The target is a bacterial DUF2249 domain-containing protein: MILDNRGLEPPQPMMRTLAALETLKDGETLTIINDRRPMFLYEQLDELGYSYETAERNDGSFQITITKG

The starting binder is a nanobody, numbered sequentially along its chain: EVQLVESGGGLVQPGGSLRLSCAASGFSISTSVMSWVRQAPGKGLEWIGRILLLGHTKYNPSLKSLVTISRDNSKNTLYLQMNSLRAEDTATYYCAKHDLYYDDPSIDIAAIEYWGQGTTVTVSS

Backbone model:
Amino acid sequence: MILDNRGLEPPQPMMRTLAALETLKDGETLTIINDRRPMFLYEQLDELGYSYETAERNDGSFQITITKG
Amino acid sequence: EVQLVESGGGLVQPGGSLRLSCAASGFSISTSVMSWVRQAPGKGLEWIGRILLLGHTKYNPSLKSLVTISRDNSKNTLYLQMNSLRAEDTATYYCAKHDLYYDDPSIDIAAIEYWGQGTTVTVSS
């Protein structure tokens, strides 16, 4: 599942991401594309027990791959 | 217009308890990351803790046993419960809203975009 948050203002990227995570099944991934590193999302993912990896894209945006379980 | 108004400060005896309130307007605290910060007279700013968007809390380890952060989303209000107060807890206490655009790996008080005016707590006999 891919969610493109580019061009959106807070809190929309975080709200959309958290809503998508609610539908995620064990072993599935959610990939988001954000304009900036979502530092407060990382704190929230840590509390929920998700793993994530961040890569910077060529256009300067960030791709975060989030995995449940 | 974003506003944060703290209340509940005052004089309290050592060993006492106090609950501070922060009434927010111009945004919803239910979709925000909020902190409490304090400044003792003549000292620097000290981060107390924050509440994450889903309601999880994180605390300054040196204060963790003394404080509890909570919120009431229906009243758009953030709370700080303080227990076993000591003279060293005398300070101005600030409610703060974090900037969700913040992307520096070091999350601290620099990540705050709006501050309240503060409420003063004095712990004295």

All structures and binding effects described here are computed predictions, not measurements.

Problem: Binder Asp103, in CDR3, rests against target Arg36 and Arg37 and makes a backbone hydrogen bond to Arg37. What does p.Asp103Ser do?

Solution: It is predicted to be neutral, so the starting design remains the incumbent, the best so far. Serine hydrogen-bonds to the Arg37 backbone, which may offset the lost packing.

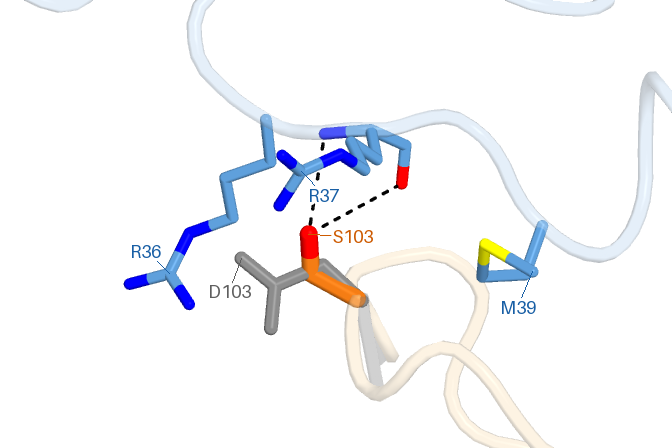
The p.Asp103Ser site, with the old side chain gray, the new one orange and target Arg36, Arg37 and Met39 blue. Each close-up shows one of several predicted models, with close polar atoms joined by dashes; some don't hold up in repeat predictions, and the text doesn't count them.

Problem: In CDR2, Leu52 touches target Glu43 and Gln44, while binder His56 hydrogen-bonds to Gln44 and touches target Glu47. How does p.Leu52His + p.His56Lys fare?

Solution: The design comes out behind in the prediction. No reliable bound structure emerges, and neither replacement can be blamed individually.

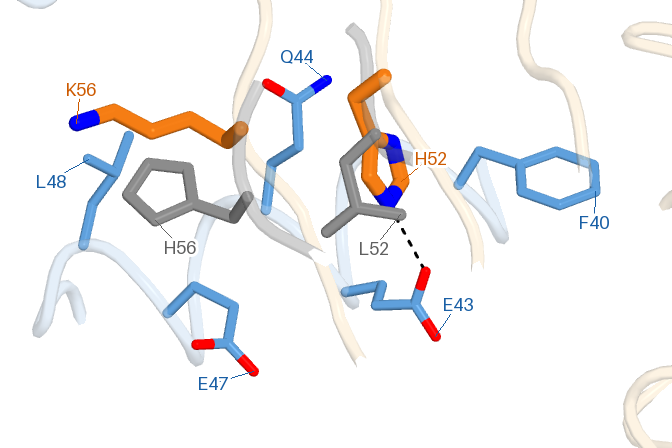
Replacements p.Leu52His + p.His56Lys near target Glu43, Gln44 and Glu47.

Problem: What if Leu52 alone changes beside target Glu43 and Gln44, through p.Leu52Ile?

Solution: This design is predicted to bind more weakly. Its contacts are uncertain, but isoleucine is similarly hydrophobic and branches nearer the backbone, so shape probably matters here.

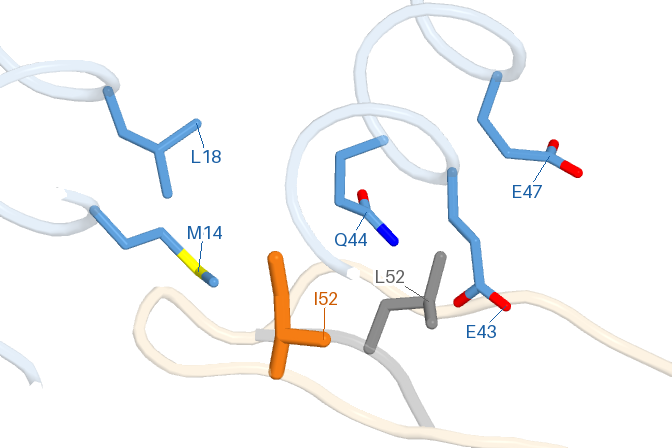
Replacement p.Leu52Ile beside target Glu43, Gln44 and Glu47.

Problem: Val33 in CDR1 lies against target Phe40. What follows from p.Val33Ile?

Solution: The replacement is predicted to be deleterious. Isoleucine keeps Phe40 and reaches target Met14, but binder Thr31 loses target Met15, and binder Leu54 loses target Leu48 and its backbone hydrogen bond to Gln44. The extra bulk may displace the neighboring loops.

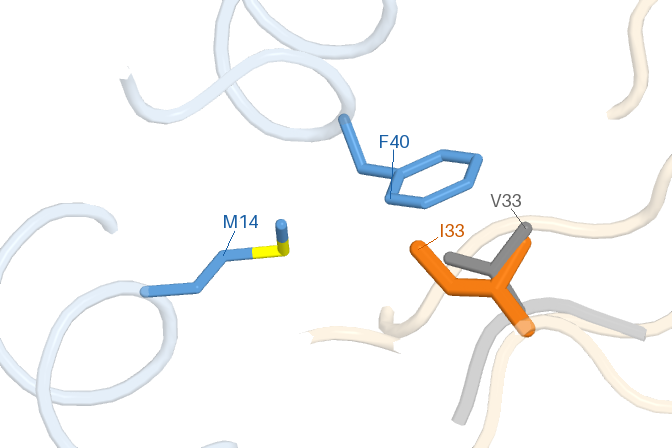
Replacement p.Val33Ile with target Met14 and Phe40.

Problem: Binder His56 meets target Gln44 and Glu47, and Leu100 in CDR3 touches target Pro10, Pro11 and Phe40. What about p.His56Ala + p.Leu100Ile?

Solution: The pair is predicted to bind more weakly, with no dependable placement on the target. Removing a hydrogen-bonding group, reshaping a hydrophobic contact, or both could be responsible.

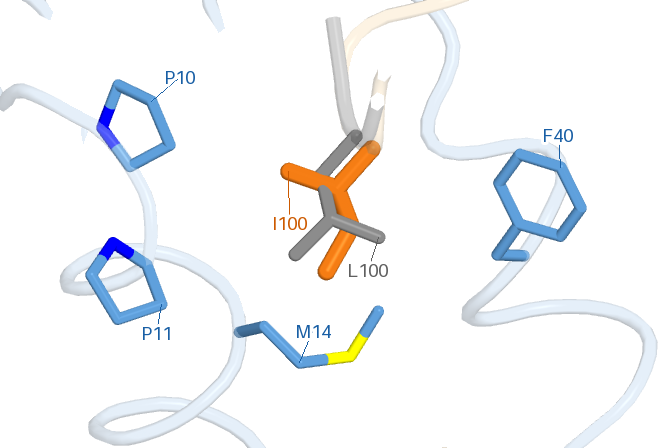
Replacement p.Leu100Ile among target Pro10, Pro11, Met14 and Phe40.

Problem: Thr31 in CDR1 contacts target Pro11 and Met15, and Tyr101 in CDR3 contacts target Glu9, Pro10 and Arg36. How does p.Thr31Arg + p.Tyr101Phe compare?

Solution: It comes out level in the prediction, and the incumbent stays. Both positions keep their partners, suggesting that the tyrosine hydroxyl contributes little.

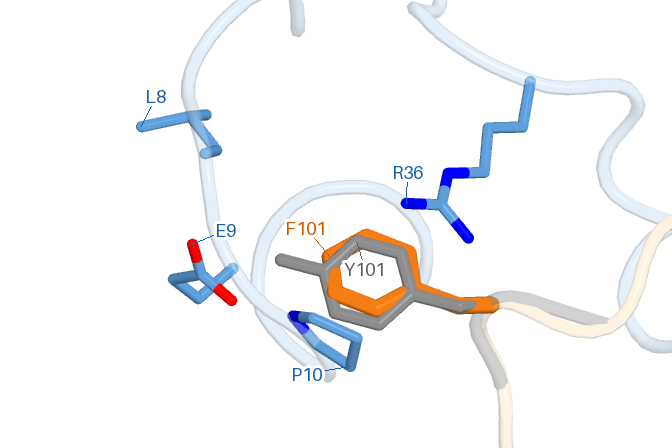
Replacement p.Tyr101Phe with target Glu9, Pro10 and Arg36.

Problem: Binder Leu52 still lies along target Glu43 and Gln44. What is the effect of p.Leu52Asp?

Solution: The design is predicted to bind much more weakly. No trustworthy structure shows why, but aspartate plausibly sacrifices nonpolar packing while repelling Glu43.

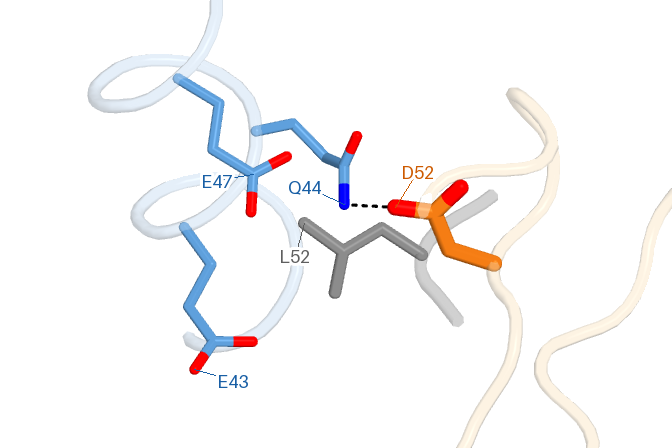
Replacement p.Leu52Asp near target Glu43, Gln44 and Glu47.

Problem: Ile107 in CDR3 touches target Met39, Phe40 and Glu43. What happens with p.Ile107Met?

Solution: The replacement is predicted to be neutral and is not kept. Methionine makes no lasting target contact, so this position's packing may be dispensable.

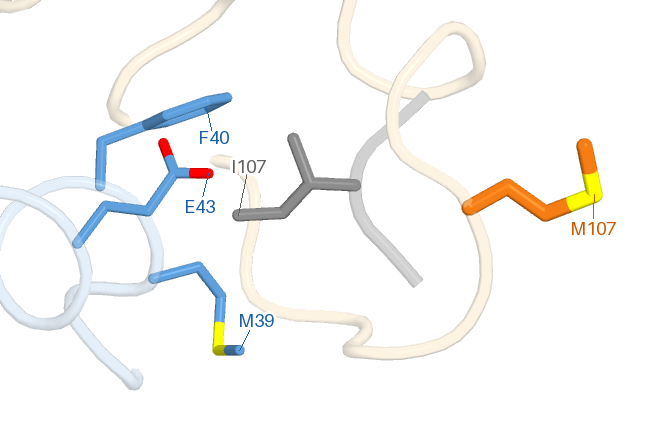
Replacement p.Ile107Met with target Met39, Phe40 and Glu43.

Problem: Binder Leu52 and Ile107 both touch target Glu43, the former also reaching Gln44 and the latter Met39 and Phe40. How does p.Leu52Asn + p.Ile107Phe do?

Solution: It falls behind in the prediction, and its binding arrangement is unresolved. Losing leucine would fit the earlier results, although phenylalanine may contribute too.

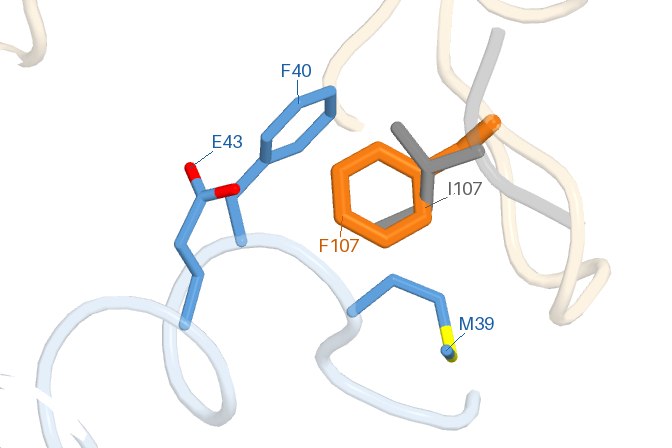
Replacement p.Ile107Phe with target Met39, Phe40 and Glu43.

Problem: Binder Tyr101 sits against target Glu9, Pro10 and Arg36. What does p.Tyr101Arg bring?

Solution: The design is predicted to bind more tightly and becomes the incumbent. Arginine touches Pro10 and Arg36. Its charge might suit nearby Glu9, but this model shows no salt bridge between them, so the contacts leave the gain unexplained.

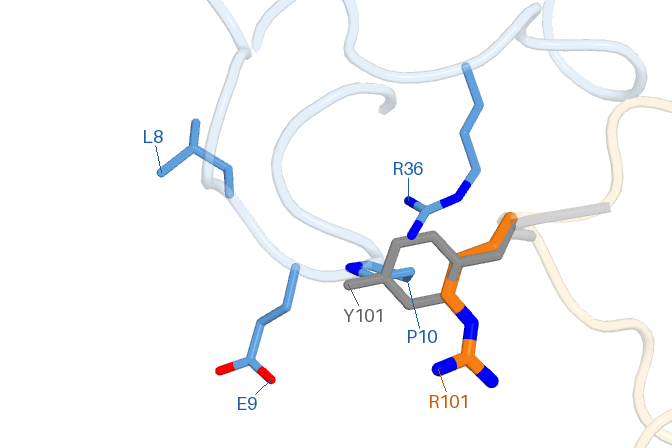
Replacement p.Tyr101Arg with target Glu9, Pro10 and Arg36.

Problem: His98 in CDR3 leans on target Phe40. How does p.His98Trp fare?

Solution: It is predicted to be strongly deleterious. The complex cannot be modelled with confidence; perhaps the larger ring system has no room beside Phe40.

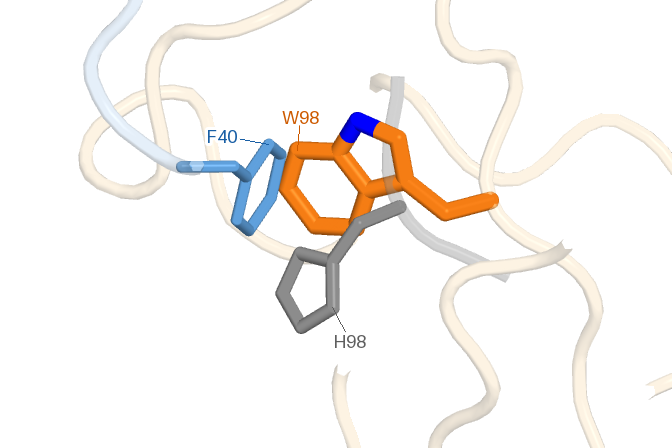
Replacement p.His98Trp beside target Phe40.

Problem: With Arg101 in place, binder Asp103 touches target Arg36 and Arg37. What does p.Asp103Ser do in this setting?

Solution: Predicted binding is about unchanged, and the incumbent stays. Serine again trades packing for a hydrogen bond to the Arg37 backbone, suggesting that the negative charge is not essential.

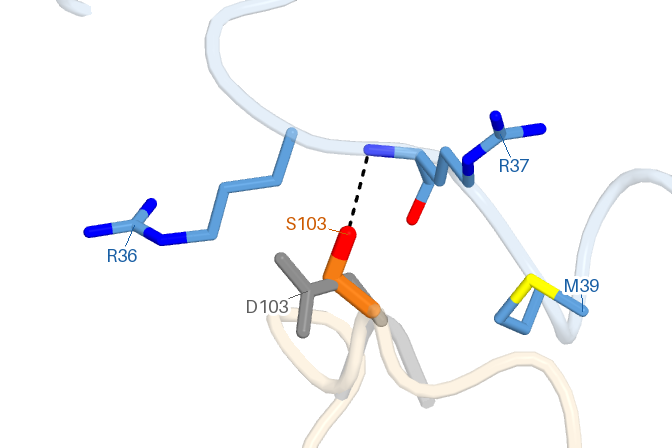
Replacement p.Asp103Ser near target Arg36, Arg37 and Met39.

Problem: Arg50 in CDR2 forms a salt bridge with target Glu43, and binder His56 contacts target Gln44 and Glu47. What comes of p.Arg50His + p.His56Lys?

Solution: The design comes out far behind in the prediction and has no reliable bound structure. Shorter, mostly uncharged histidine probably cannot maintain the salt bridge, though the lysine may share the blame.

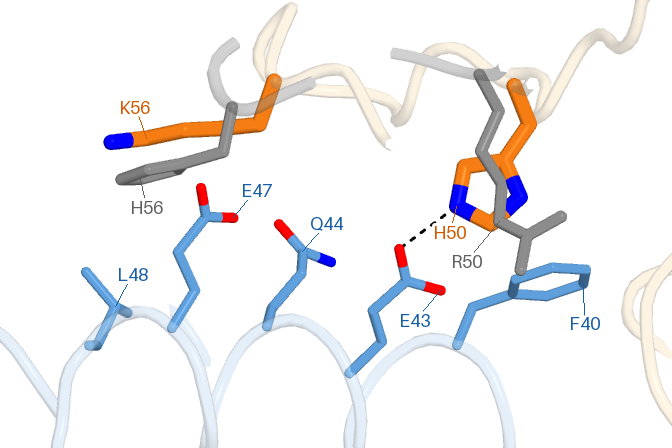
Replacements p.Arg50His + p.His56Lys near target Phe40, Glu43, Gln44 and Glu47.

Problem: In CDR3, Asp103 touches target Arg36 and Arg37, while its neighbor Asp104 only grazes target Met39. What about p.Asp103Ser + p.Asp104Leu?

Solution: The pair is predicted to be beneficial, and both replacements are carried forward. Ser103 touches both arginines, Leu104 still just brushes Met39, and binder Tyr102 now settles against that methionine. Since serine alone is neutral, leucine appears to make the difference, alone or with serine, perhaps by reshaping the loop.

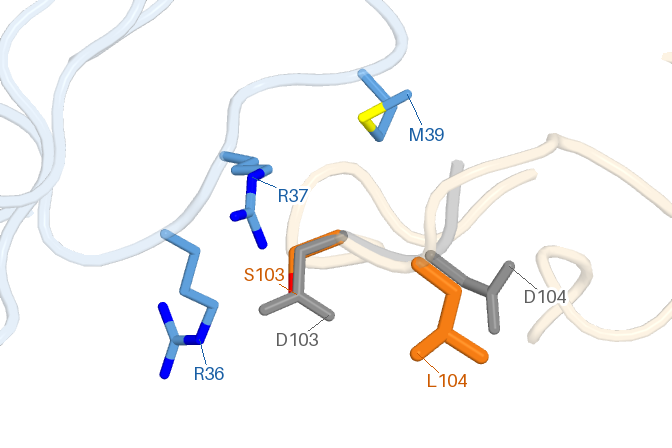
Replacements p.Asp103Ser + p.Asp104Leu with target Arg36, Arg37 and Met39.

Problem: In the incumbent, Leu53 of CDR2 contacts target Met14 and Met15. How does p.Leu53Phe compare?

Solution: It comes out ahead in the prediction and is kept. Phenylalanine retains both methionines and adds target Pro11 and Leu18, plus a backbone hydrogen bond to target Gln44. The broad ring probably covers this hydrophobic patch more fully.

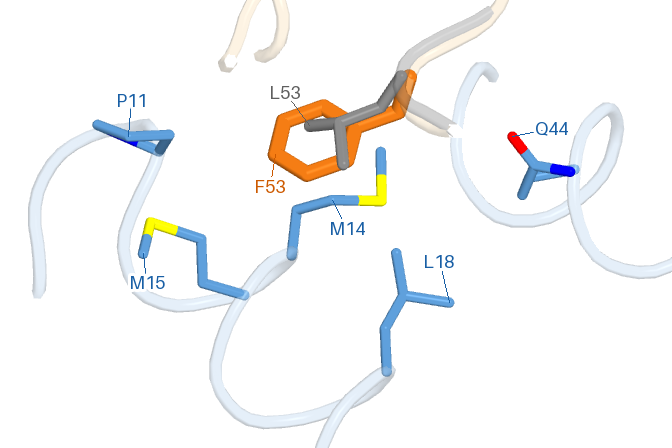
Replacement p.Leu53Phe among target Pro11, Met14, Met15, Leu18 and Gln44.

Problem: Binder Leu52 now touches target Glu43, Gln44 and Glu47. What does p.Leu52Tyr do?

Solution: The design is predicted to bind far more weakly. Tyrosine hydrogen-bonds to Glu43 and still touches Gln44, but binder Phe53 and Leu54 both lose their backbone hydrogen bonds to Gln44. The larger ring may pry CDR2 away from the target helix.

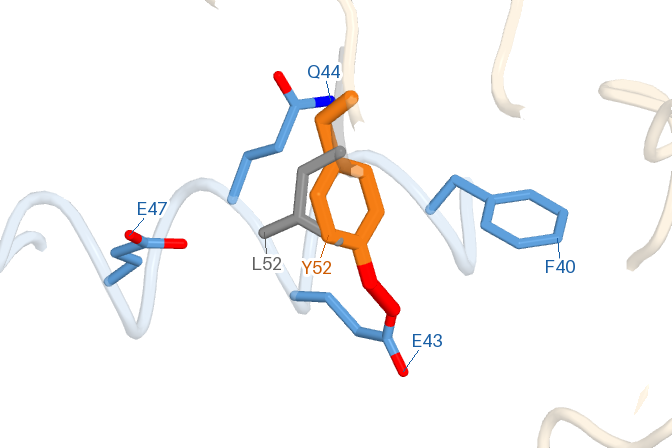
Replacement p.Leu52Tyr with target Phe40, Glu43, Gln44 and Glu47.

Problem: Ile109 in CDR3 has no persistent contact with the target. What follows from p.Ile109Leu?

Solution: This design is predicted to bind more tightly and takes over as incumbent. Leucine has no regular target partner either, so contacts do not explain the result; an effect on loop conformation is possible.

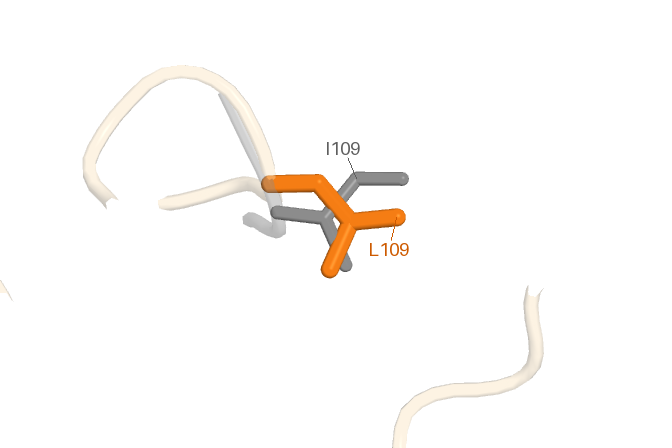
Replacement p.Ile109Leu, with no target residue near enough to draw.

Problem: Binder Arg101 now forms a salt bridge with target Glu9 and touches target Pro10 and Arg36, close to the latter's positive charge. How does p.Arg101Asp fare?

Solution: It is predicted to be strongly deleterious. Aspartate forms a salt bridge with Arg36 but gives up Glu9. Binder Pro105 and Ser106 gain contacts while CDR2 loses several, including the Phe53 backbone hydrogen bond to target Gln44. The reversed charge may pull the binder into a less favorable position.

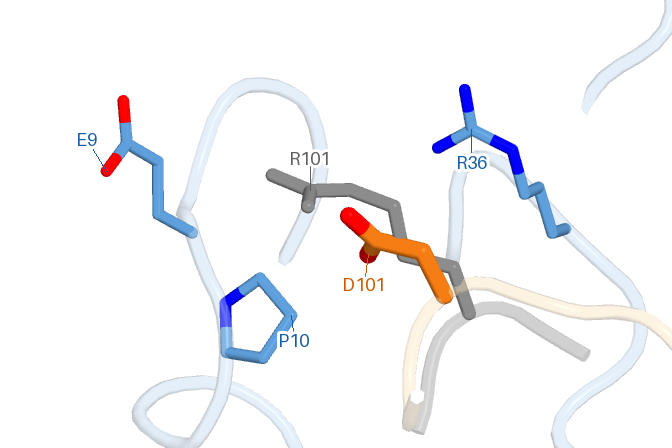
Replacement p.Arg101Asp with target Glu9, Pro10 and Arg36.

The best design overall carries p.Leu53Phe + p.Tyr101Arg + p.Asp103Ser + p.Asp104Leu + p.Ile109Leu. It has a confidently modelled interface and is predicted to bind much more tightly than the start.

Its sequence is: EVQLVESGGGLVQPGGSLRLSCAASGFSISTSVMSWVRQAPGKGLEWIGRILFLGHTKYNPSLKSLVTISRDNSKNTLYLQMNSLRAEDTATYYCAKHDLRYSLPSIDLAAIEYWGQGTTVTVSS

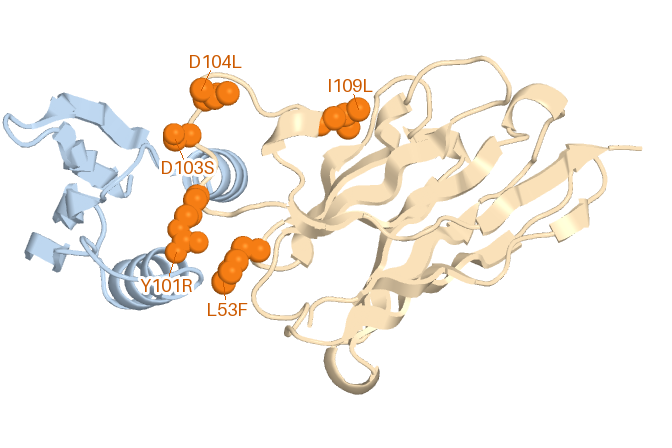
The final complex, with the target pale blue, the binder pale orange and side chains that differ from the start as orange spheres.

The predictions favor closely fitted cover for the target's nonpolar surfaces. Binder Phe53 spreads an aromatic ring over target Pro11, Met14, Met15 and Leu18. Binder Val33, His98 and Leu100 surround target Phe40, where the larger side chains tried at 33 and 98 are disfavored.

Along the target helix bearing Glu43, Gln44 and Glu47, they favor keeping binder Leu52, with positive Arg50 paired to Glu43, and with His56 and the backbone at 53 and 54 hydrogen-bonded to Gln44. In CDR3 they favor arginine at 101 near target Glu9, serine and leucine together at 103 and 104, and leucine at 109, the two leucines probably acting indirectly.

The predictions argue against a negative charge at binder position 52 or 101, against every other alternative tried at 52, and against gaining a local contact at the expense of the CDR2 backbone hydrogen bonds.